# Shaping a minibinder for a cyanovirin-N domain protein

Our target is a cyanovirin-N domain-containing protein from the fungal order Sordariales, and the sequence may cover just one domain.

Target sequence: MKFTLATLTLGLAALPELASAGFSSTCSWSWQEPKYIVATCKRKDGSNLRTRQDMNLCVGADNWTGKLKTQDVGNAFNQCWNTAKASNTELRSTCWDFDESDVTSTVNIDGIMNNDDGYLWCYGHRSAPY

We begin with this 68-residue minibinder: MFEEYYERIENAKGDKAKRKEIMFELKDLMEKYGGEEKNRKQLEEITALAQQVIVVGYKYKKAKKEAQ

A model of the two together, with the target as the first chain:
């Protein structure tokens, strides 16, 4: 009775993906101007919940460089516009920097936003049913 | 607690050097209050002030361009 190499390999390959997964693996989502993610997220019972997150609670813009960053109550969308879904894990937006320039950048939100029983959460802020 | 900054920022909307000075002060305050839950409200206000520095500069530039 020997443990197969395939068992160890499968375990290692699966853990990194699951450990890094956030809302994007269990939600479909889109951007809604001026500051919202609208998502349909799988609940623990297998049903879906449609929900909306105010992303000013989750994202800021660097005041010197204008680059997006994750930030508790960052209020990015008070100084950013033309926001779009850049990938399943990323937002893209254009923001003012300190030099009064327009700076386009992306930010990964999957690492700070989770699905908990159908609701999106970032920094302790829960989304609303929509 | 940070009430004087609101007027200082508005008065600096046409003065980038003064806005830079204010931004460095707010950055120092962010470090002083950052990282502790007990200071969350202060940090939120400091962060909002730093954003206002950016917003007033942009709006001033835009308003001046439109008046020309």
């Amino acid at each position: 009775m020997k443990f197969t190499l395939a068992t160890l390999t499968l375990g290692l390959a699966a853990l990194p993906e699951l450990a890094s997964a956030g809302f994007s693996s269990t939600c479909s989502w889109s951007w809604q101007e001026p500051k919202y993610i609208v998502a349909t997220c799988k609940r623990k019972d297998g049903s879906n919940l449609r929900t909306r997150q105010d992303m000013n609670l989750c994202v800021g813009a660097d005041n010197w460089t204008g680059k997006l960053k994750t930030q508790d109550v960052g209020n990015a969308f008070n100084q950013c516009w033309n926001t779009a879904k850049a990938s399943n894990t990323e937002l893209r937006s254009t923001c003012w920097d300190f030099d009064e320039s327009d700076v386009t950048s992306t930010v990964n939100i999957d690492g700070i936003m989770n699905n908990d029983d159908g609701y999106l959460w970032c920094y302790g802020h829960r989304s609303a049913p929509y | 607690m940070f009430e004087e900054y609101y007027e200082r920022i508005e008065n600096a909307k046409g003065d980038k050097a003064k806005r830079k000075e204010i931004m460095f002060e707010l950055k120092d305050l962010m470090e002083k209050y950052g990282g502790e839950e007990k200071n969350r409200k202060q940090l939120e206000e400091i962060t909002a002030l730093a954003q206002q520095v950016i917003v007033v500069g942009y709006k001033y530039k835009k308003a001046k361009k439109e008046a020309q």

The site on the target is built largely from loops. It offers the aromatic rings of W64, W96 and F98, an acidic edge at D99, E100 and D102, and a mostly polar stretch from Q71 to Q79. The binder meets it with helices 2 and 3.

Every structure here is predicted, and every effect on binding is a computer's judgment of that interface, not a measurement. Each step mutates the best design so far, and only improvements are carried forward.

## The acidic edge and its neighboring rings

We start with G57P, at a helix 3 glycine that just grazes target E100. The variant is expected to be a far weaker binder. It cannot be placed reliably on the target, plausibly because proline disrupts the helix.

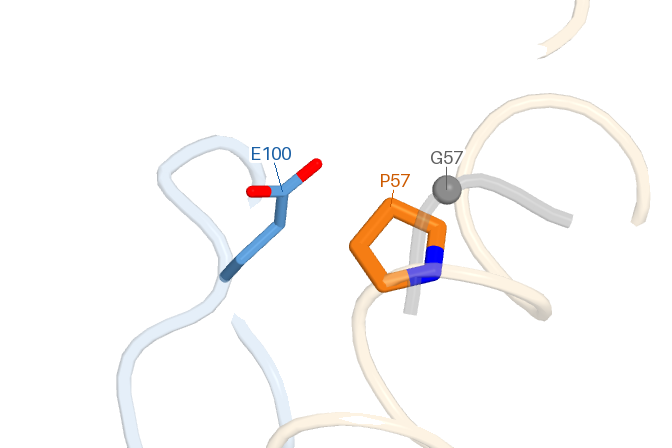
G57P near target E100, overlaid on the earlier pose, with the old residue gray, the new one orange and the target blue. Dashes in these pictures mark polar contacts in a single prediction; a bond that most other predictions lack is treated as absent in the text.

Next comes M23F+Y58L. Binder M23 rests against target N63, W64 and F98, and Y58 against target W96. Predicted binding stays about level. F23 keeps the same partners and L58 adds target Q79 and W81, but the pose shifts and binder K16 loses target F98 and D99. Gains and losses may cancel.

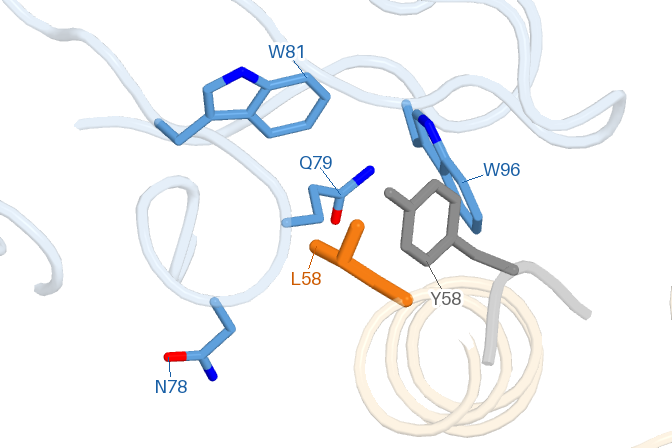
Y58L with target N78, Q79, W81 and W96.

Now consider R19Y+G57N. Binder R19 lies on target F98 and forms a salt bridge with E100, the target residue that G57 grazes. We expect a much weaker binder. No dependable pose emerges, and the cause could be the lost charge, crowding at position 57, or both.

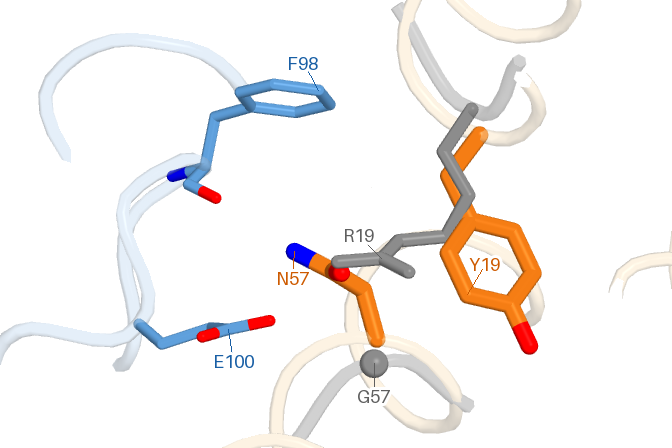
R19Y+G57N overlaid on the earlier pose, with target F98 and E100.

V55R replaces a helix 3 valine that leans on target W96. This one is expected to be a stronger binder, so we keep it. R55 still leans on W96, while binder K16 gains a salt bridge to target E100 and binder T47 a hydrogen bond to target Q71. Contacts with target N78 and D97 are lost. Arginine probably suits an aromatic ring in acidic surroundings.

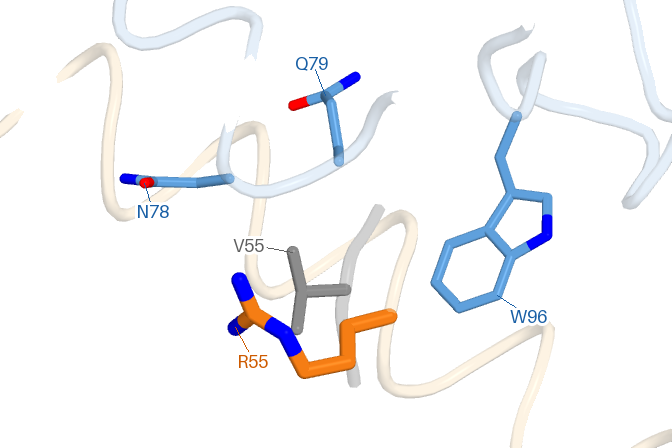
V55R with target N78, Q79 and W96.

## Helix 2 and the middle of the site

With F24L, we exchange a binder ring that sits against target W64. Expected binding hardly moves. Leucine reaches W64 too, suggesting that this contact does not need a ring.

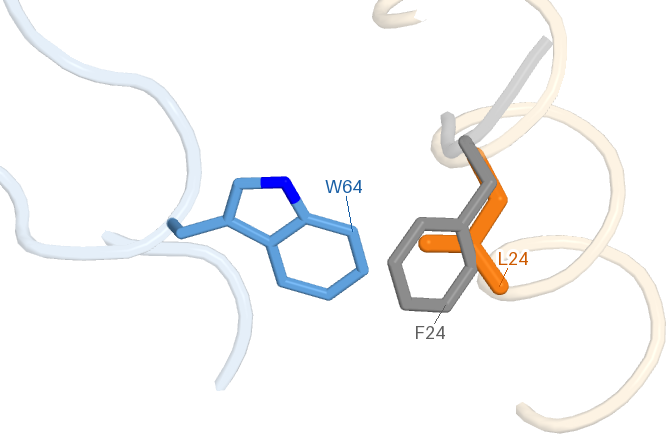
F24L beside target W64.

What about K16L? This lysine lies along target F98 and D99 and pairs its charge with D99 and E100. The prediction is a far weaker binder. There is no trustworthy pose to inspect, but leucine cannot make salt bridges, so the charge is probably what matters.

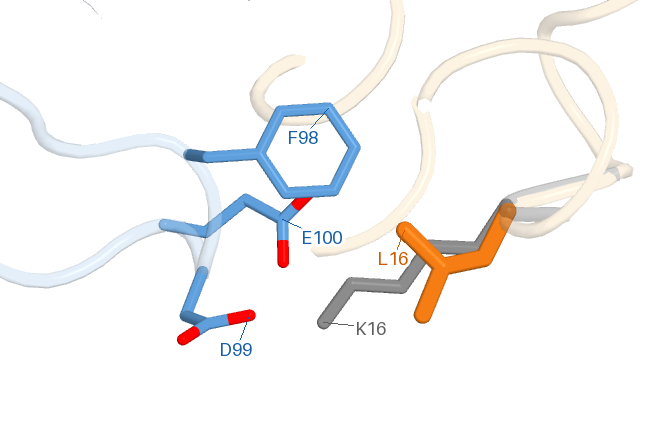
K16L overlaid on the earlier pose, with target F98, D99 and E100.

Farther along helix 2, M30Q changes a methionine that only brushes target N63. The result is expected to be a stronger binder and becomes the best design so far. Q30 lightly contacts target N63 and Q71, and binder I54 regains target D97. Such faint contacts explain little, though an amide may suit these polar neighbors better.

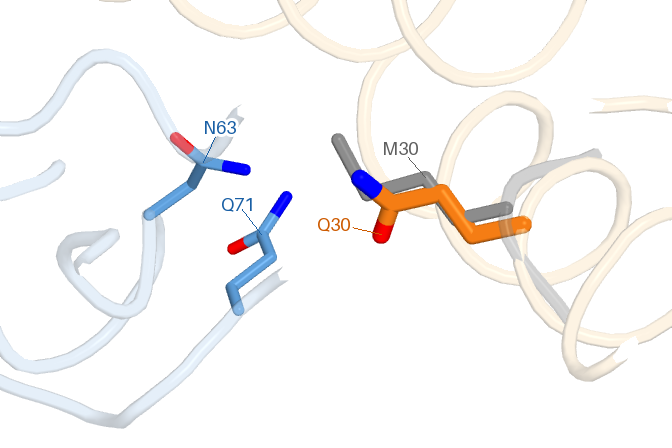
M30Q with target N63 and Q71.

On helix 3, Q51L replaces a glutamine that hydrogen-bonds to the backbone of target N75 and, through its own backbone, to target Q79. Binding is predicted to be much the same, so Q51 stays. Leucine settles against target N78 and Q79, perhaps making up for the hydrogen bonds with packing.

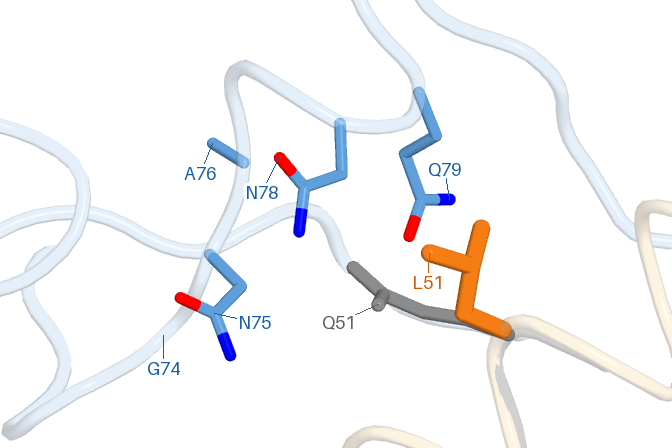
Q51L with target N75, N78 and Q79.

K20Y takes us to a lysine lying against both target W64 and F98. Here the expected result is a much weaker binder. Tyrosine touches the same rings, and binder I54 loses target D97, which hardly explains so large a drop. Lysine's flexibility or its positive charge may be important between these rings.

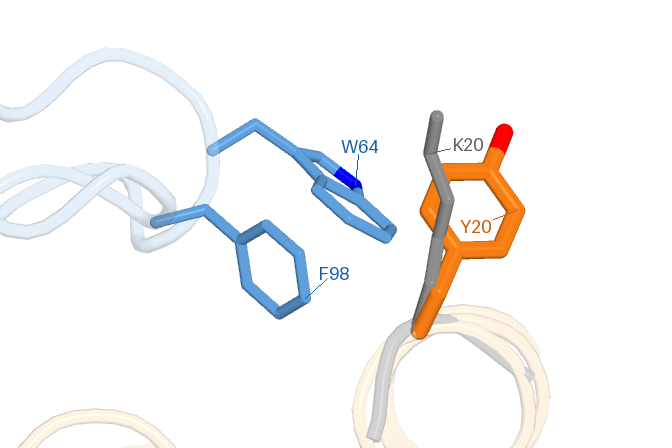
K20Y with target W64 and F98.

In F24H+K27I, both original residues touch target W64, and K27 also sits near the positive charge of target K69. Together they are expected to give a stronger binder, and both are carried forward. H24 and I27 remain on W64, binder K16 gains packing on target D99, and binder I54 loses target D97 and F98. Relief of charge repulsion is a likely reason, although this step cannot separate the mutations.

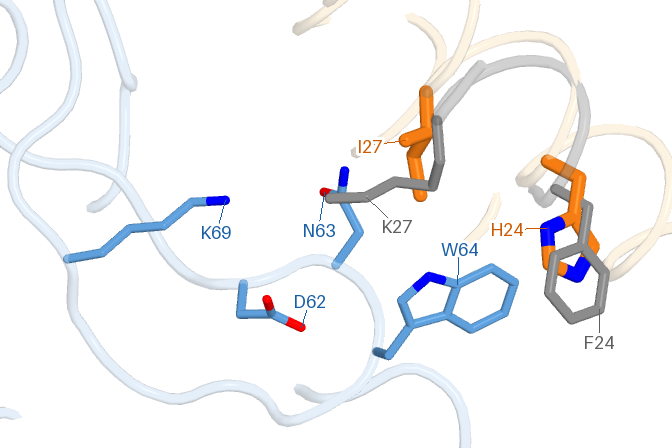
F24H+K27I with target D62, N63, W64 and K69.

## Along the face of helix 3

Take E44S+Q51R. Binder E44 rests on target V73, and Q51 makes its hydrogen bonds to target N75 and Q79. This pair is predicted to be a far weaker binder. S44 scarcely reaches V73, and R51 keeps Q79 but loses N75. Binder Y58 and K61 also lose their hydrogen bonds to the target's acidic edge, so either mutation may have unsettled the helix's fit.

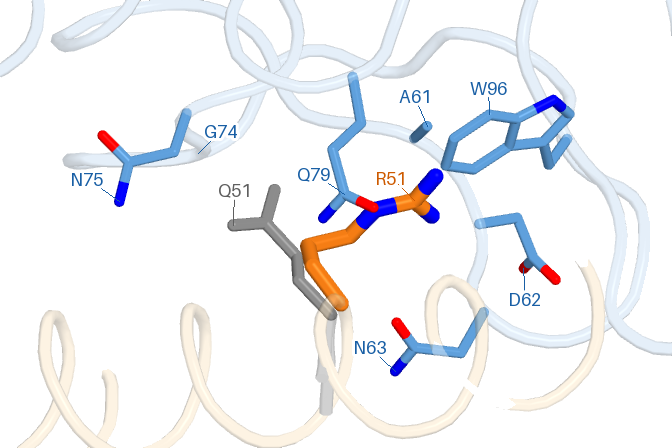
Q51R with target N63, N75, Q79 and W96.

Y58K changes a tyrosine that lies against target W96 and E100 and hydrogen-bonds to target D102 and the S101 backbone. A weaker binder is expected. Lysine keeps the packing partners, bonds to the E100 backbone and even forms a salt bridge with D102, yet binder R19, R40 and K61 each lose a contact. The new charge pair apparently cannot repay those losses.

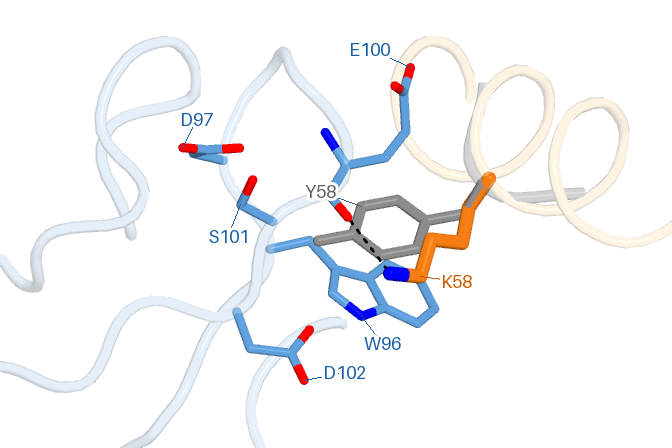
Y58K with target W96, E100, S101 and D102.

E44V returns us to the glutamate on target V73. The modelled binding is essentially unchanged, and E44 stays. Valine makes the same contact, so the negative charge seems dispensable.

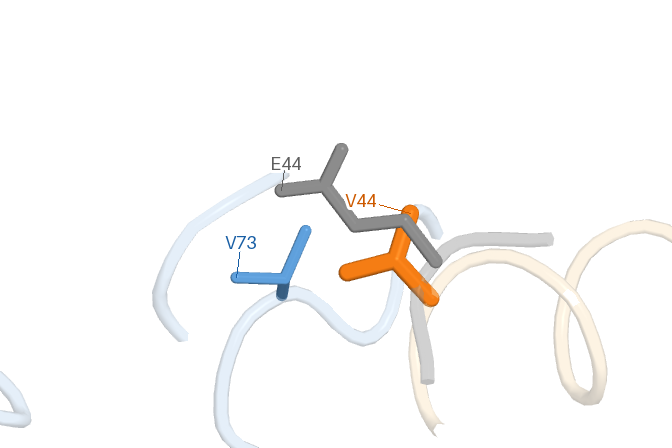
E44V beside target V73.

## Across the two helices

K20Q+G57D alters both the lysine on target W64 and F98 and the glycine near target E100. This variant is expected to be a much weaker binder. Q20 still touches both rings, but binder K16 and R40 lose salt bridges to target E100 and D72, respectively. D57 puts an acid beside an acid just as position 20 loses its charge, and either could be responsible.

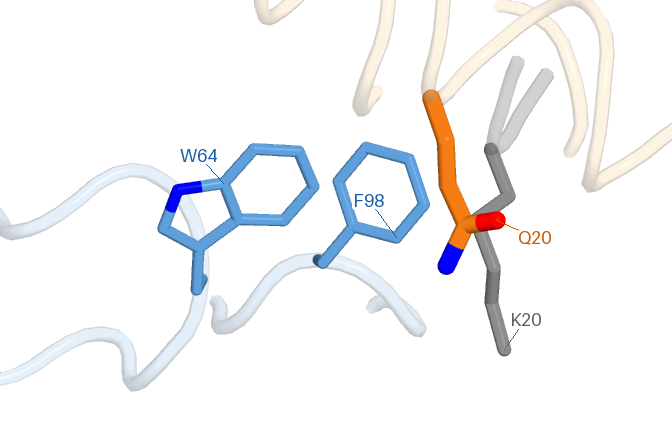
K20Q with target W64 and F98.

K20V+I54N changes that lysine again, along with an isoleucine nestled against target N63 and W96. Predicted binding falls sharply. V20 no longer reaches target W64, while N54 leaves W96, touches target D97 and F98, and bonds to the N63 backbone. Reduced coverage of the tryptophans may be the cost, though we cannot apportion it.

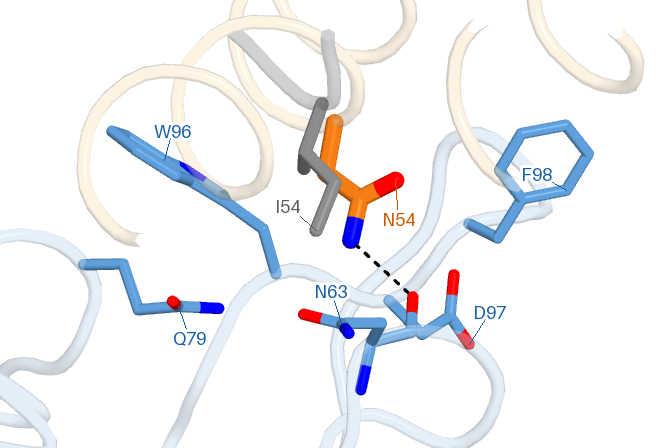
I54N with target N63, W96, D97 and F98.

T47S removes a methyl group from a threonine that skims target Q71, V73 and G74. We expect a weaker binder. Serine grazes only Q71, and binder R40 loses its packing against target V73 and H125. The methyl may help seat this part of the helix.

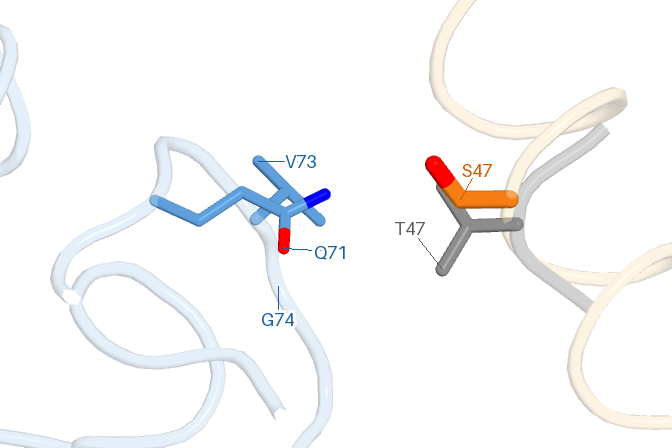
T47S with target Q71, V73 and G74.

I27M+Q51M replaces the isoleucine on target W64 and the glutamine bonded to target N75 and Q79. The outcome is a predicted weaker binder. M27 adds target N63, and M51 lies against target N75, N78 and Q79 without hydrogen bonds. Binder R19 and Y58 each lose a contact. Since leucine is tolerated at 51, losing that position's hydrogen bonds is unlikely to be the whole story.

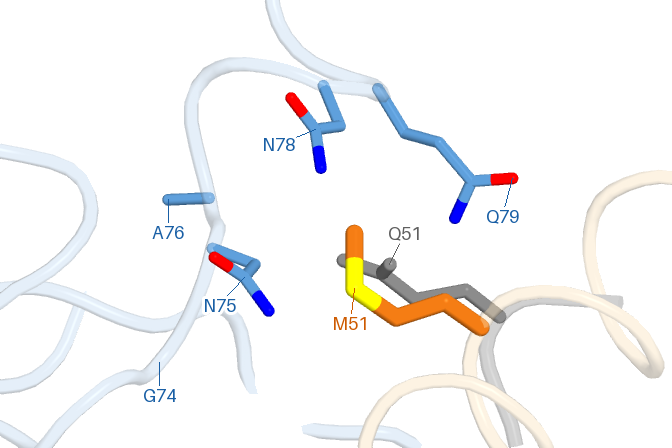
Q51M with target N75, N78 and Q79.

## What this target wants

The best design overall carries F24H+K27I+M30Q+V55R. It has a confidently modelled interface and is expected to be a far stronger binder than the starting design.

Final sequence: MFEEYYERIENAKGDKAKRKEIMHELIDLQEKYGGEEKNRKQLEEITALAQQVIRVGYKYKKAKKEAQ

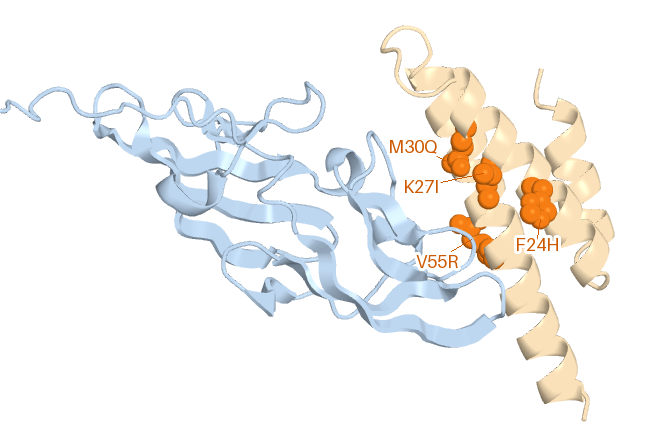
The final complex, with the target pale blue, the binder pale orange and the mutated side chains as orange spheres.

On helix 2, the predictions favor long, positive side chains around target F98 and the acidic edge. Binder K16 and R19 supply salt bridges, and K20 spans target W64 and F98, with the clearest evidence for the lysines. Binder M23, H24 and I27 cover W64 with largely uncharged side chains. Position 30 favors polar glutamine, which hydrogen-bonds to target N63 in the final model.

On helix 3, they favor surrounding target W96 with hydrophobic I54, positive R55 and aromatic, hydrogen-bonding Y58. Binder R40 pairs with target D72, binder K61 meets target E100, and threonine is preferred to serine at 47. There is some freedom too, since binder positions 24 and 51 accept leucine and 44 accepts valine.

The predictions argue against removing the positive charges at binder 16 and 20, and probably against placing one beside target K69. They also favor leaving G57 alone, although only proline is tested there by itself. And as Y58K shows, an attractive new contact can come with weaker predicted binding when the rest of the interface gives ground.